Client: A phenylalanine lies on one of the target's strands, among the oily side chains of the site. The target is a thioredoxin domain-containing protein from Hymenobacter: MRILDTHDEVLRRLTHERQKVFAKFTSDNCPTCEQLTKPFIRLSDDPAFENILFVRLNSEENPVAKQMMQEKVAPFFVSYCQGQLLECDTLFTEEEVKNMILRLRHYMPKAS

The starting design is a helical minibinder: SEESRRRVRAYYEEQRRRIERAGREEGLSERDLERLLKLVRFAYHQVFAYSGELTPETKRLFERAVREIARTFLERVRQ

Folding the sequences together gives this model.
């Protein structure tokens, strides 16, 4: 599974085009963001998550991400299903990231 | 402008307090309430990061986002 590096506006569109989206918001000079780089790639390649679109946004290029990083919340992870924001949190370990992804995978959306 | 940013922040803080009160009335645990308020904060940044202005349109966008977040969140908590 390939991670899409994207922007705030594109992310908004993608959350309505794909059933499930998992986003990582990062900043420069963020040790935890760096520590989670390889784990995030590994998780994105895991067949268990093939129906989830993995995206990554850098705060220096994205105003929403930049404002969030100024509040000391990097790295920030967000999950969406059918355009609906489900969870968001600052996570520090691969296990925490995997658990949020698992909750997204197991989420069963209801028909609107 | 600095006045616009102050008005946006004040509006957000008022909405946050209302949401917090409503969540407690719904019986949300403190942990679930904290999770909900993080989602609301994310929505705040999504709506106001570009404009920084409190207008009828930005109010409507934020309030719609909060309604959607709250609906989905409560459905998940009931599971």
């Amino acid at each position: 599974m390939r991670i899409l590096d994207t922007h705030d506006e594109v992310l908004r569109r993608l959350t309505h085009e794909r059933q499930k989206v998992f986003a990582k918001f990062t900043s420069d000079n963020c040790p935890t963001c760096e520590q989670l780089t390889k784990p995030f790639i590994r998780l994105s390649d895991d067949p268990a998550f093939e129906n989830i679109l993995f995206v990554r946004l850098n705060s220096e290029e994205n105003p929403v991400a930049k404002q969030m990083m100024q509040e000391k919340v990097a790295p920030f992870f967000v999950s969406y299903c059918q355009g609906q924001l489900l969870e968001c949190d600052t996570l520090f370990t691969e296990e925490e990231v995997k658990n949020m992804i698992l909750r997204l995978r197991h989420y069963m959306p209801k028909a609107s | 402008s600095e006045e616009s940013r102050r008005r946006v922040r004040a509006y957000y803080e008022e909405q946050r307090r209302r949401i917090e009160r409503a969540g407690r009335e719904e019986g949300l645990s403190e942990r679930d309430l904290e999770r909900l308020l993080k989602l609301v904060r994310f929505a705040y940044h999504q709506v106001f990061a570009y404009s920084g202005e409190l207008t009828p349109e930005t109010k409507r966008l934020f309030e719609r986002a909060v309604r959607e977040i709250a609906r989905t969140f409560l459905e998940r908590v009931r599971q």

How does it sit?

Consultant: Its second helix lays Phe42 against that residue, the target's Phe76, while its third helix lies along the target's Gln84 to Glu87. All structures and binding effects here are computed, so they may be mistaken. Each variant is compared with the parent, the best design so far.

Client: What about valine in place of Ile69, on the binder's third helix?

Consultant: Predicted affinity is lower. Valine still meets the target's Leu85, but the shorter branch probably fills that spot less well. The binder's Lys38 also stops packing against the target's Asp89.

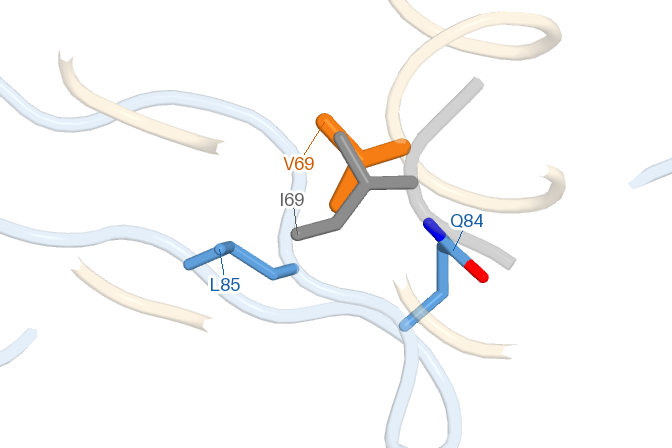
Valine in place of Ile69 near the target's Gln84 and Leu85, with the old side chain gray, the new one orange and target residues blue. These views use one predicted model apiece and draw its polar contacts as dashes; the description keeps to bonds found in a majority of the models.

Client: And valine in place of Ala49, on the second helix?

Consultant: That is predicted to boost binding, and the variant becomes the parent. Alanine touches the target's Pro63 and Val64, valine only Pro63. Elsewhere, the binder's Arg41 and Thr72 gain packing on the target's Met68 and Gln84, so the benefit may come from a shift in seating.

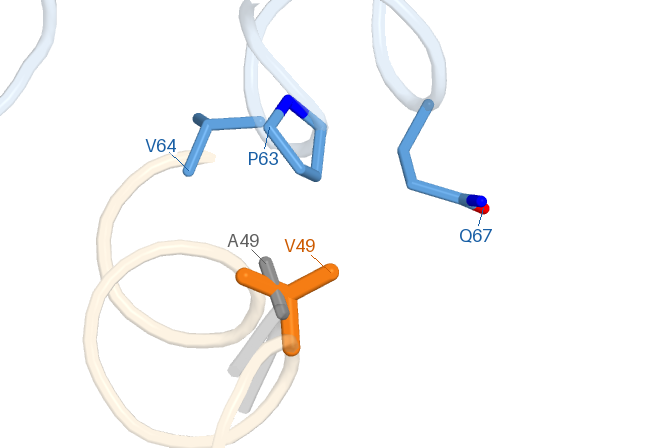
Valine in place of Ala49, beside the target's Pro63, Val64 and Gln67.

Client: Glutamine in place of Glu68, on the third helix?

Consultant: It is expected to be a weaker binder. Glutamine rests on the target's Gln84, which glutamate only grazes, but the binder's Arg76 loses its hydrogen bond to the backbone of the target's Leu86. That loss may outweigh the gain.

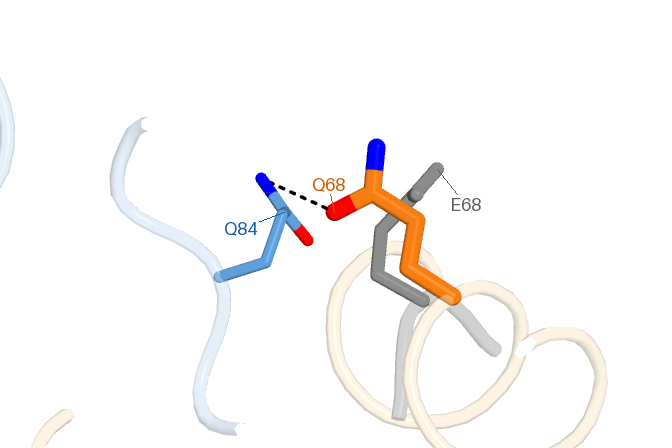
Glutamine in place of Glu68, with the target's Gln84.

Client: What does leucine in place of Phe42 do?

Consultant: It is predicted to diminish binding sharply, and no reliable pose emerges. The parent's ring nestles among the target's Phe25, Val64, Met68, Phe76, Val78 and Leu85. Leucine is also hydrophobic, but presumably too small to span that pocket.

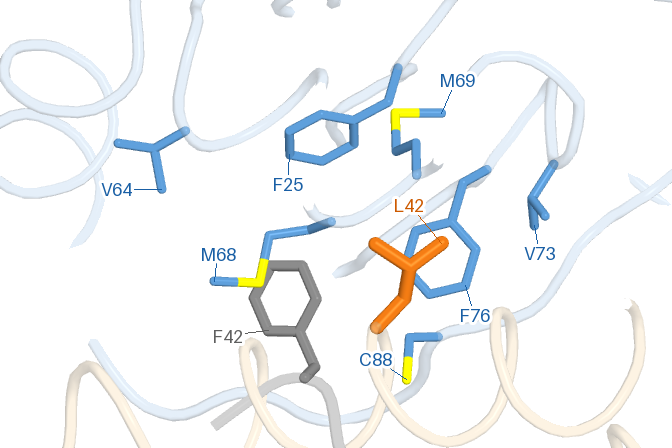
Leucine in place of Phe42, amid target residues including Phe25, Met68 and Phe76.

Client: Tyrosine in place of Thr72, on the third helix?

Consultant: The replacement is predicted to be harmful. Threonine touches the target's Gln84 and Tyr107; tyrosine trades Gln84 for Leu86. Its bulk seems to displace the binder's Arg76, which loses both its packing and its hydrogen bond at Leu86.

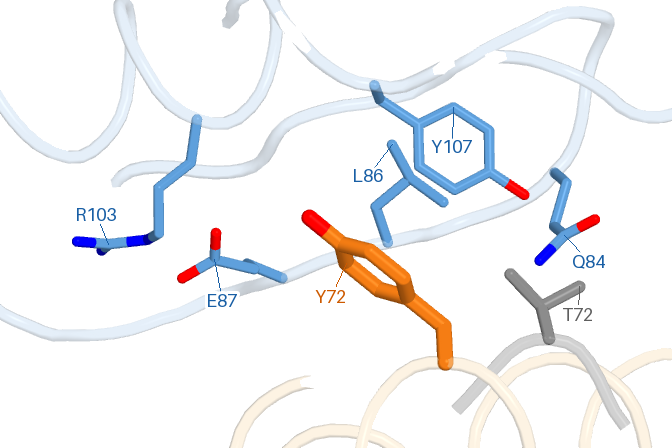
Tyrosine in place of Thr72, near the target's Gln84, Leu86 and Tyr107.

Client: And glutamate in place of Arg76, further along that helix?

Consultant: Predicted affinity is far lower, with no dependable placement on the target. Arginine lies against the target's Leu86, Glu87 and Tyr107. Glutamate offers less surface for packing and would bring negative charge beside Glu87, which probably repels it.

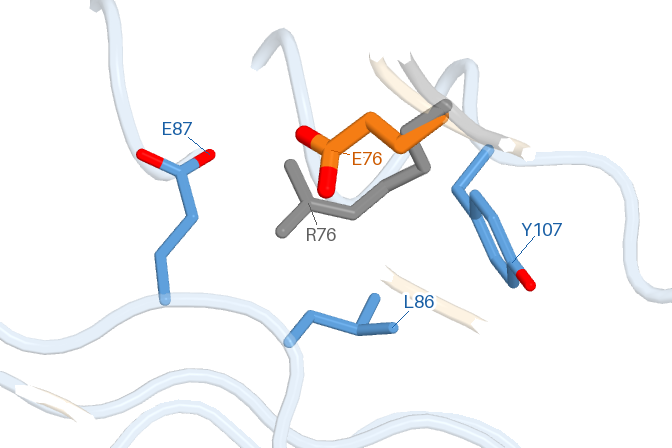
Glutamate in place of Arg76, laid onto the parent's pose by the target's Leu86, Glu87 and Tyr107.

Client: Isoleucine in place of Tyr50, in the loop after the second helix?

Consultant: This is predicted to diminish binding. Tyrosine packs against the target's Pro63 and hydrogen-bonds to its Asp8. Isoleucine, shorter and without a hydroxyl, keeps no lasting contact, which suggests that reach matters here.

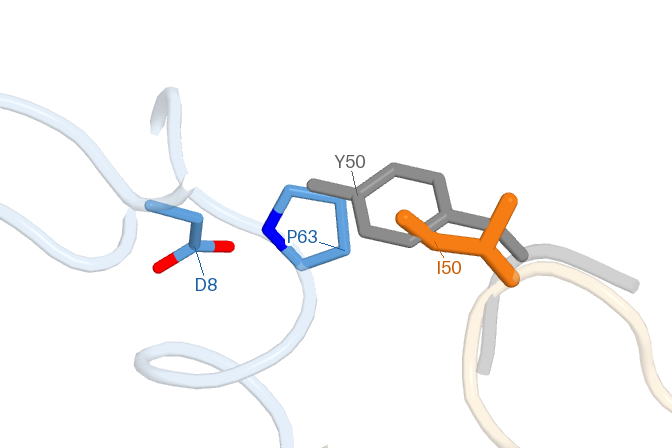
Isoleucine in place of Tyr50, with the target's Asp8 and Pro63.

Client: How about glycine in place of Arg41, on the second helix?

Consultant: That variant is expected to be a much weaker binder. Arginine's long chain covers the target's Met68, while glycine has no side chain to offer. Its flexibility may also loosen the helix right beside the binder's Phe42.

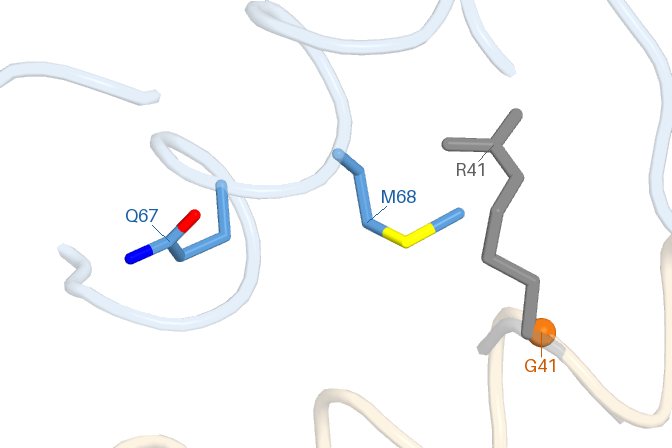
Glycine in place of Arg41, near the target's Gln67 and Met68.

Client: Phenylalanine in place of Leu39, on the same helix?

Consultant: It is predicted to be very harmful. Leucine lies along the target's strand from Leu85 to Cys88. The ring misses Leu86, and the binder's Arg41 and Thr72 lose their packing, as though the extra bulk pushes the helices out of position.

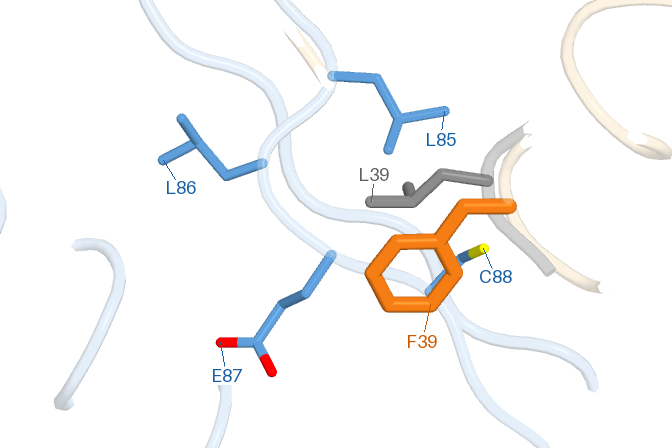
Phenylalanine in place of Leu39, along the target's Leu85 to Cys88.

Client: And phenylalanine in place of Arg76?

Consultant: Predicted affinity is far higher, and this variant is the new parent. The backbone hydrogen bond goes, but the ring keeps the packing on the target's Leu86, Glu87 and Tyr107 and adds Arg103. A broad, uncharged face likely suits a patch flanked by both charges. The binder's Arg35 also gains a salt bridge to Glu87, although its Tyr50 loses the bond to Asp8.

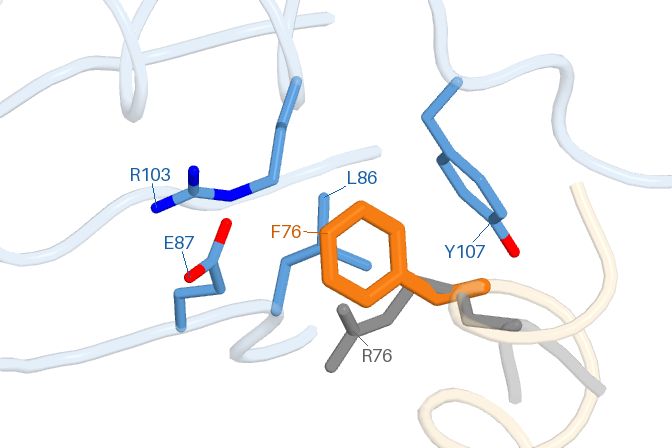
Phenylalanine in place of Arg76, among the target's Leu86, Glu87, Arg103 and Tyr107.

Client: What about glutamine in place of Leu39?

Consultant: That is predicted to diminish binding greatly, leaving no trustworthy pose. Leucine in this parent covers the target's Leu86, Glu87 and Cys88. Burying a polar amide there probably costs hydrogen bonds to water that nothing repays.

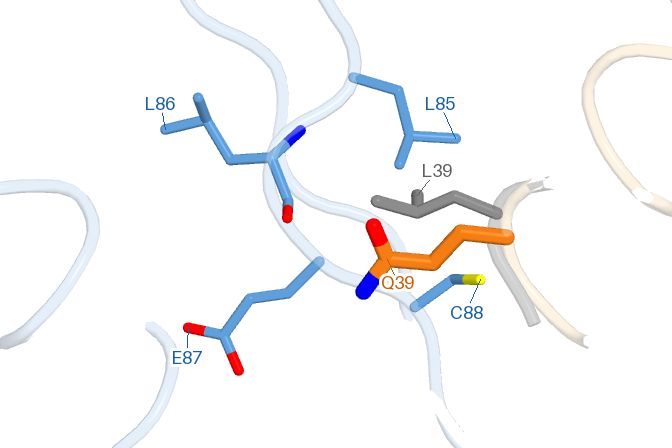
Glutamine in place of Leu39, beside the target's Leu85 to Cys88.

Client: Isoleucine in place of Arg41?

Consultant: A weaker binder is expected. Isoleucine keeps contact with the target's Met68 and adds Glu71, but cannot make the hydrogen bond that arginine now donates to the backbone of Gln67. The position seems to suit a long chain with a polar tip.

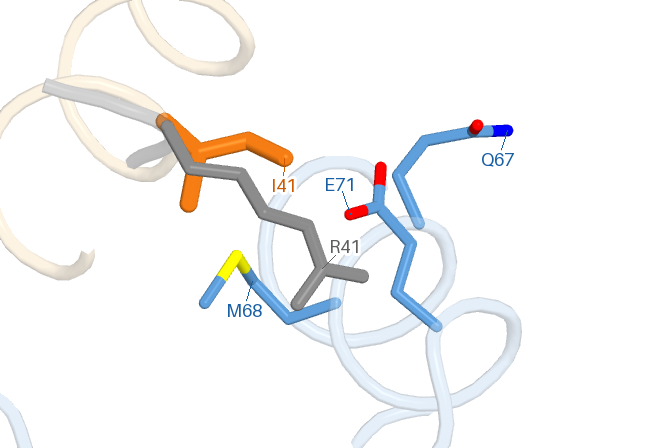
Isoleucine in place of Arg41, with the target's Gln67, Met68 and Glu71.

Client: How does valine in place of Ile69 fare in this parent?

Consultant: It is again predicted to be harmful. Here valine loses steady contact with the target's Leu85, supporting the idea that isoleucine's extra carbon supplies useful reach.

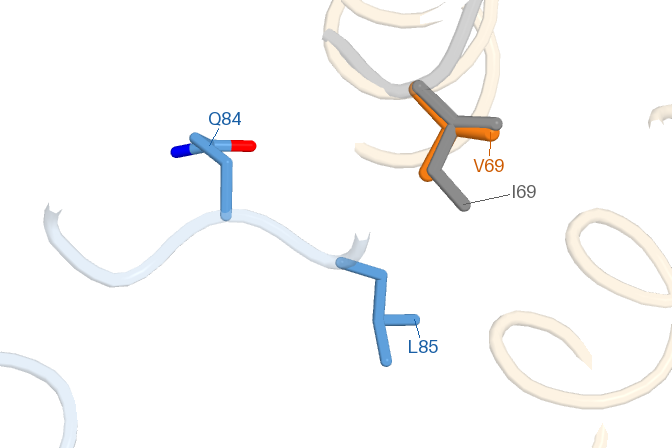
Valine in place of Ile69, near the target's Gln84 and Leu85.

Client: Proline in place of Leu39?

Consultant: Predicted affinity is much lower, and the complex has no convincing pose. Proline would give up leucine's reach to the target's Leu86 through Cys88. Lacking a backbone amide hydrogen, it probably disrupts the helix too.

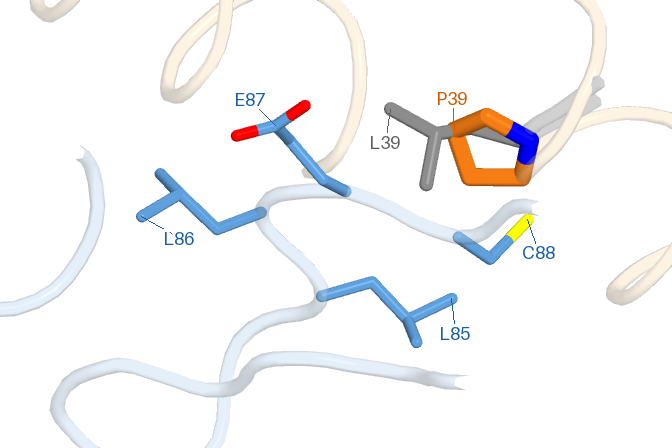
Proline in place of Leu39, laid onto the parent's pose along the target's Leu85 to Cys88.

Client: Isoleucine in place of Phe73, on the third helix?

Consultant: This is expected to be a far weaker binder. Either residue only brushes the target's Leu86, so direct contact does not explain it. The binder's Arg41 and His45 lose packing on the target's Met68 and Val64, hinting that the ring braces the binder's helices.

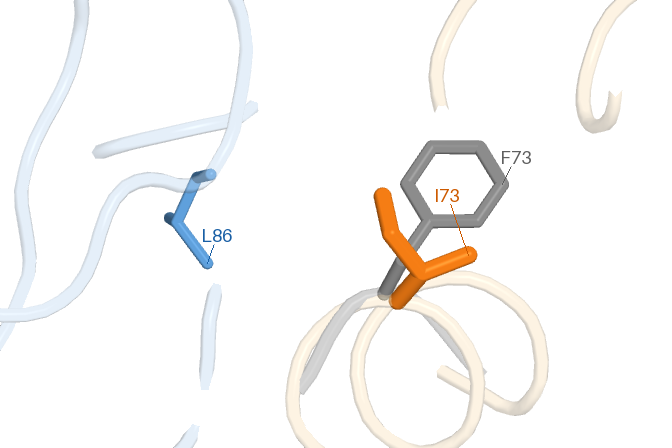
Isoleucine in place of Phe73, with the target's Leu86.

Client: And histidine in place of Glu68?

Consultant: It is predicted to be neutral, and the parent stays. Both side chains just skim the target's Gln84, so the negative charge itself appears dispensable.

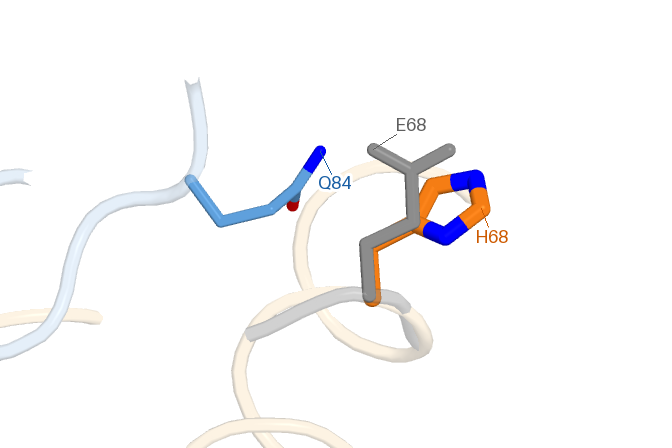
Histidine in place of Glu68, beside the target's Gln84.

Client: Tyrosine in place of Phe42?

Consultant: Predicted affinity is about the same, so Phe42 is kept. Tyrosine preserves the ring's packing and adds a hydrogen bond to the target's Tyr80. That bond may merely repay the cost of taking the hydroxyl out of water.

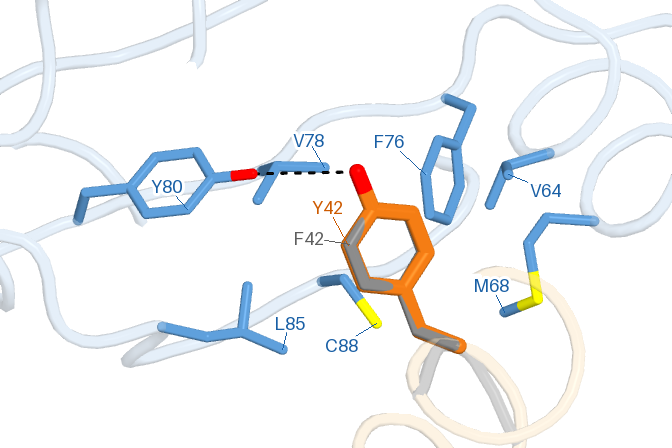
Tyrosine in place of Phe42, amid target residues including Met68, Phe76 and Tyr80.

Client: Arginine in place of Gln79, at the binder's C-terminus?

Consultant: That is predicted to diminish binding. Glutamine rests on the target's Tyr107 and Met108 and hydrogen-bonds to the Met108 backbone. Arginine holds no stable contact, perhaps because the target's nearby Lys110 repels it.

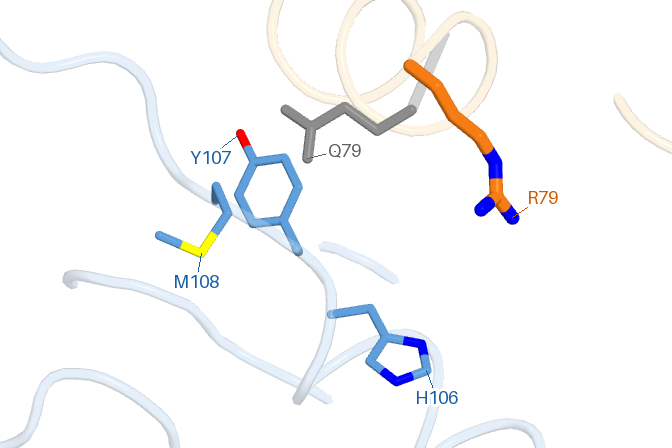
Arginine in place of Gln79, near the target's His106, Tyr107 and Met108.

Client: And leucine in place of Val49?

Consultant: It is predicted to be harmless but no better, so valine stays. Leucine extends the contact from the target's Pro63 to Val64 and Gln67. Touching more residues need not mean a better fit.

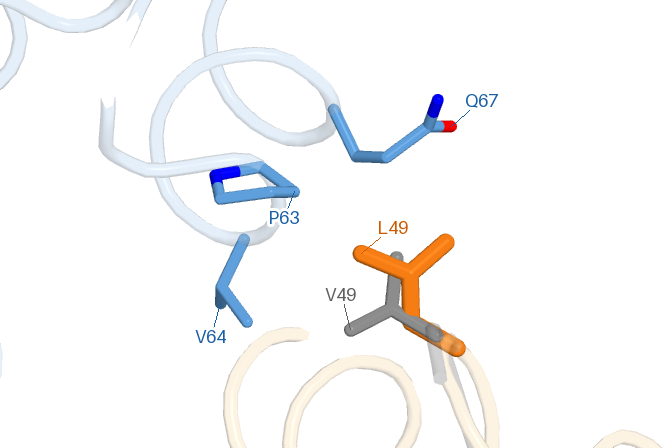
Leucine in place of Val49, beside the target's Pro63, Val64 and Gln67.

Client: Which design comes out best overall?

Consultant: The one with valine in place of Ala49 and phenylalanine in place of Arg76. Its predicted affinity is far higher than the starting design's, and its interface is modelled with confidence: SEESRRRVRAYYEEQRRRIERAGREEGLSERDLERLLKLVRFAYHQVFVYSGELTPETKRLFERAVREIARTFLEFVRQ

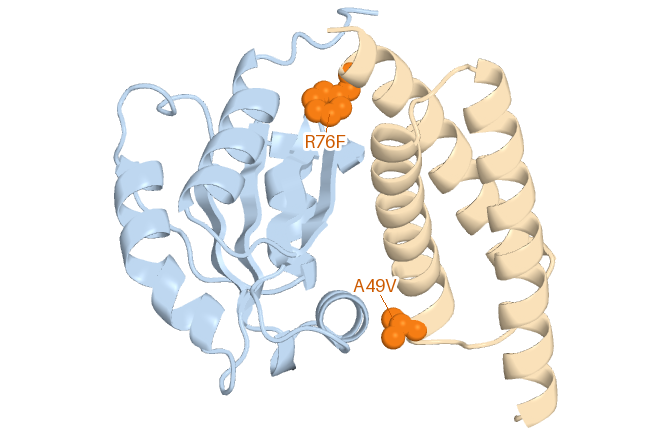
The final complex, with the target pale blue, the binder pale orange and the side chains that differ from the start as orange spheres.

Client: So what does this target want from a binder?

Consultant: The predictions favor an aromatic ring at binder position 42, phenylalanine or tyrosine, in the pocket around the target's Met68 and Phe76. They favor another, phenylalanine, at binder position 76, between the target's Leu86, Arg103 and Tyr107. Leucine at 39 and isoleucine at 69 fit the target's strand, while phenylalanine at 73 probably supports the fold.

Around that core, they favor the binder's Arg41 and Gln79, which combine packing with hydrogen bonds to the target's backbone, and its Tyr50 with valine or leucine at 49, against the target's Pro63.

They argue against shrinking binder positions 42 or 69, putting a ring, an amide or proline at 39, and using glycine or isoleucine at 41. Also avoid glutamine at 68, a bulky ring at 72, negative charge at 76 and arginine at 79.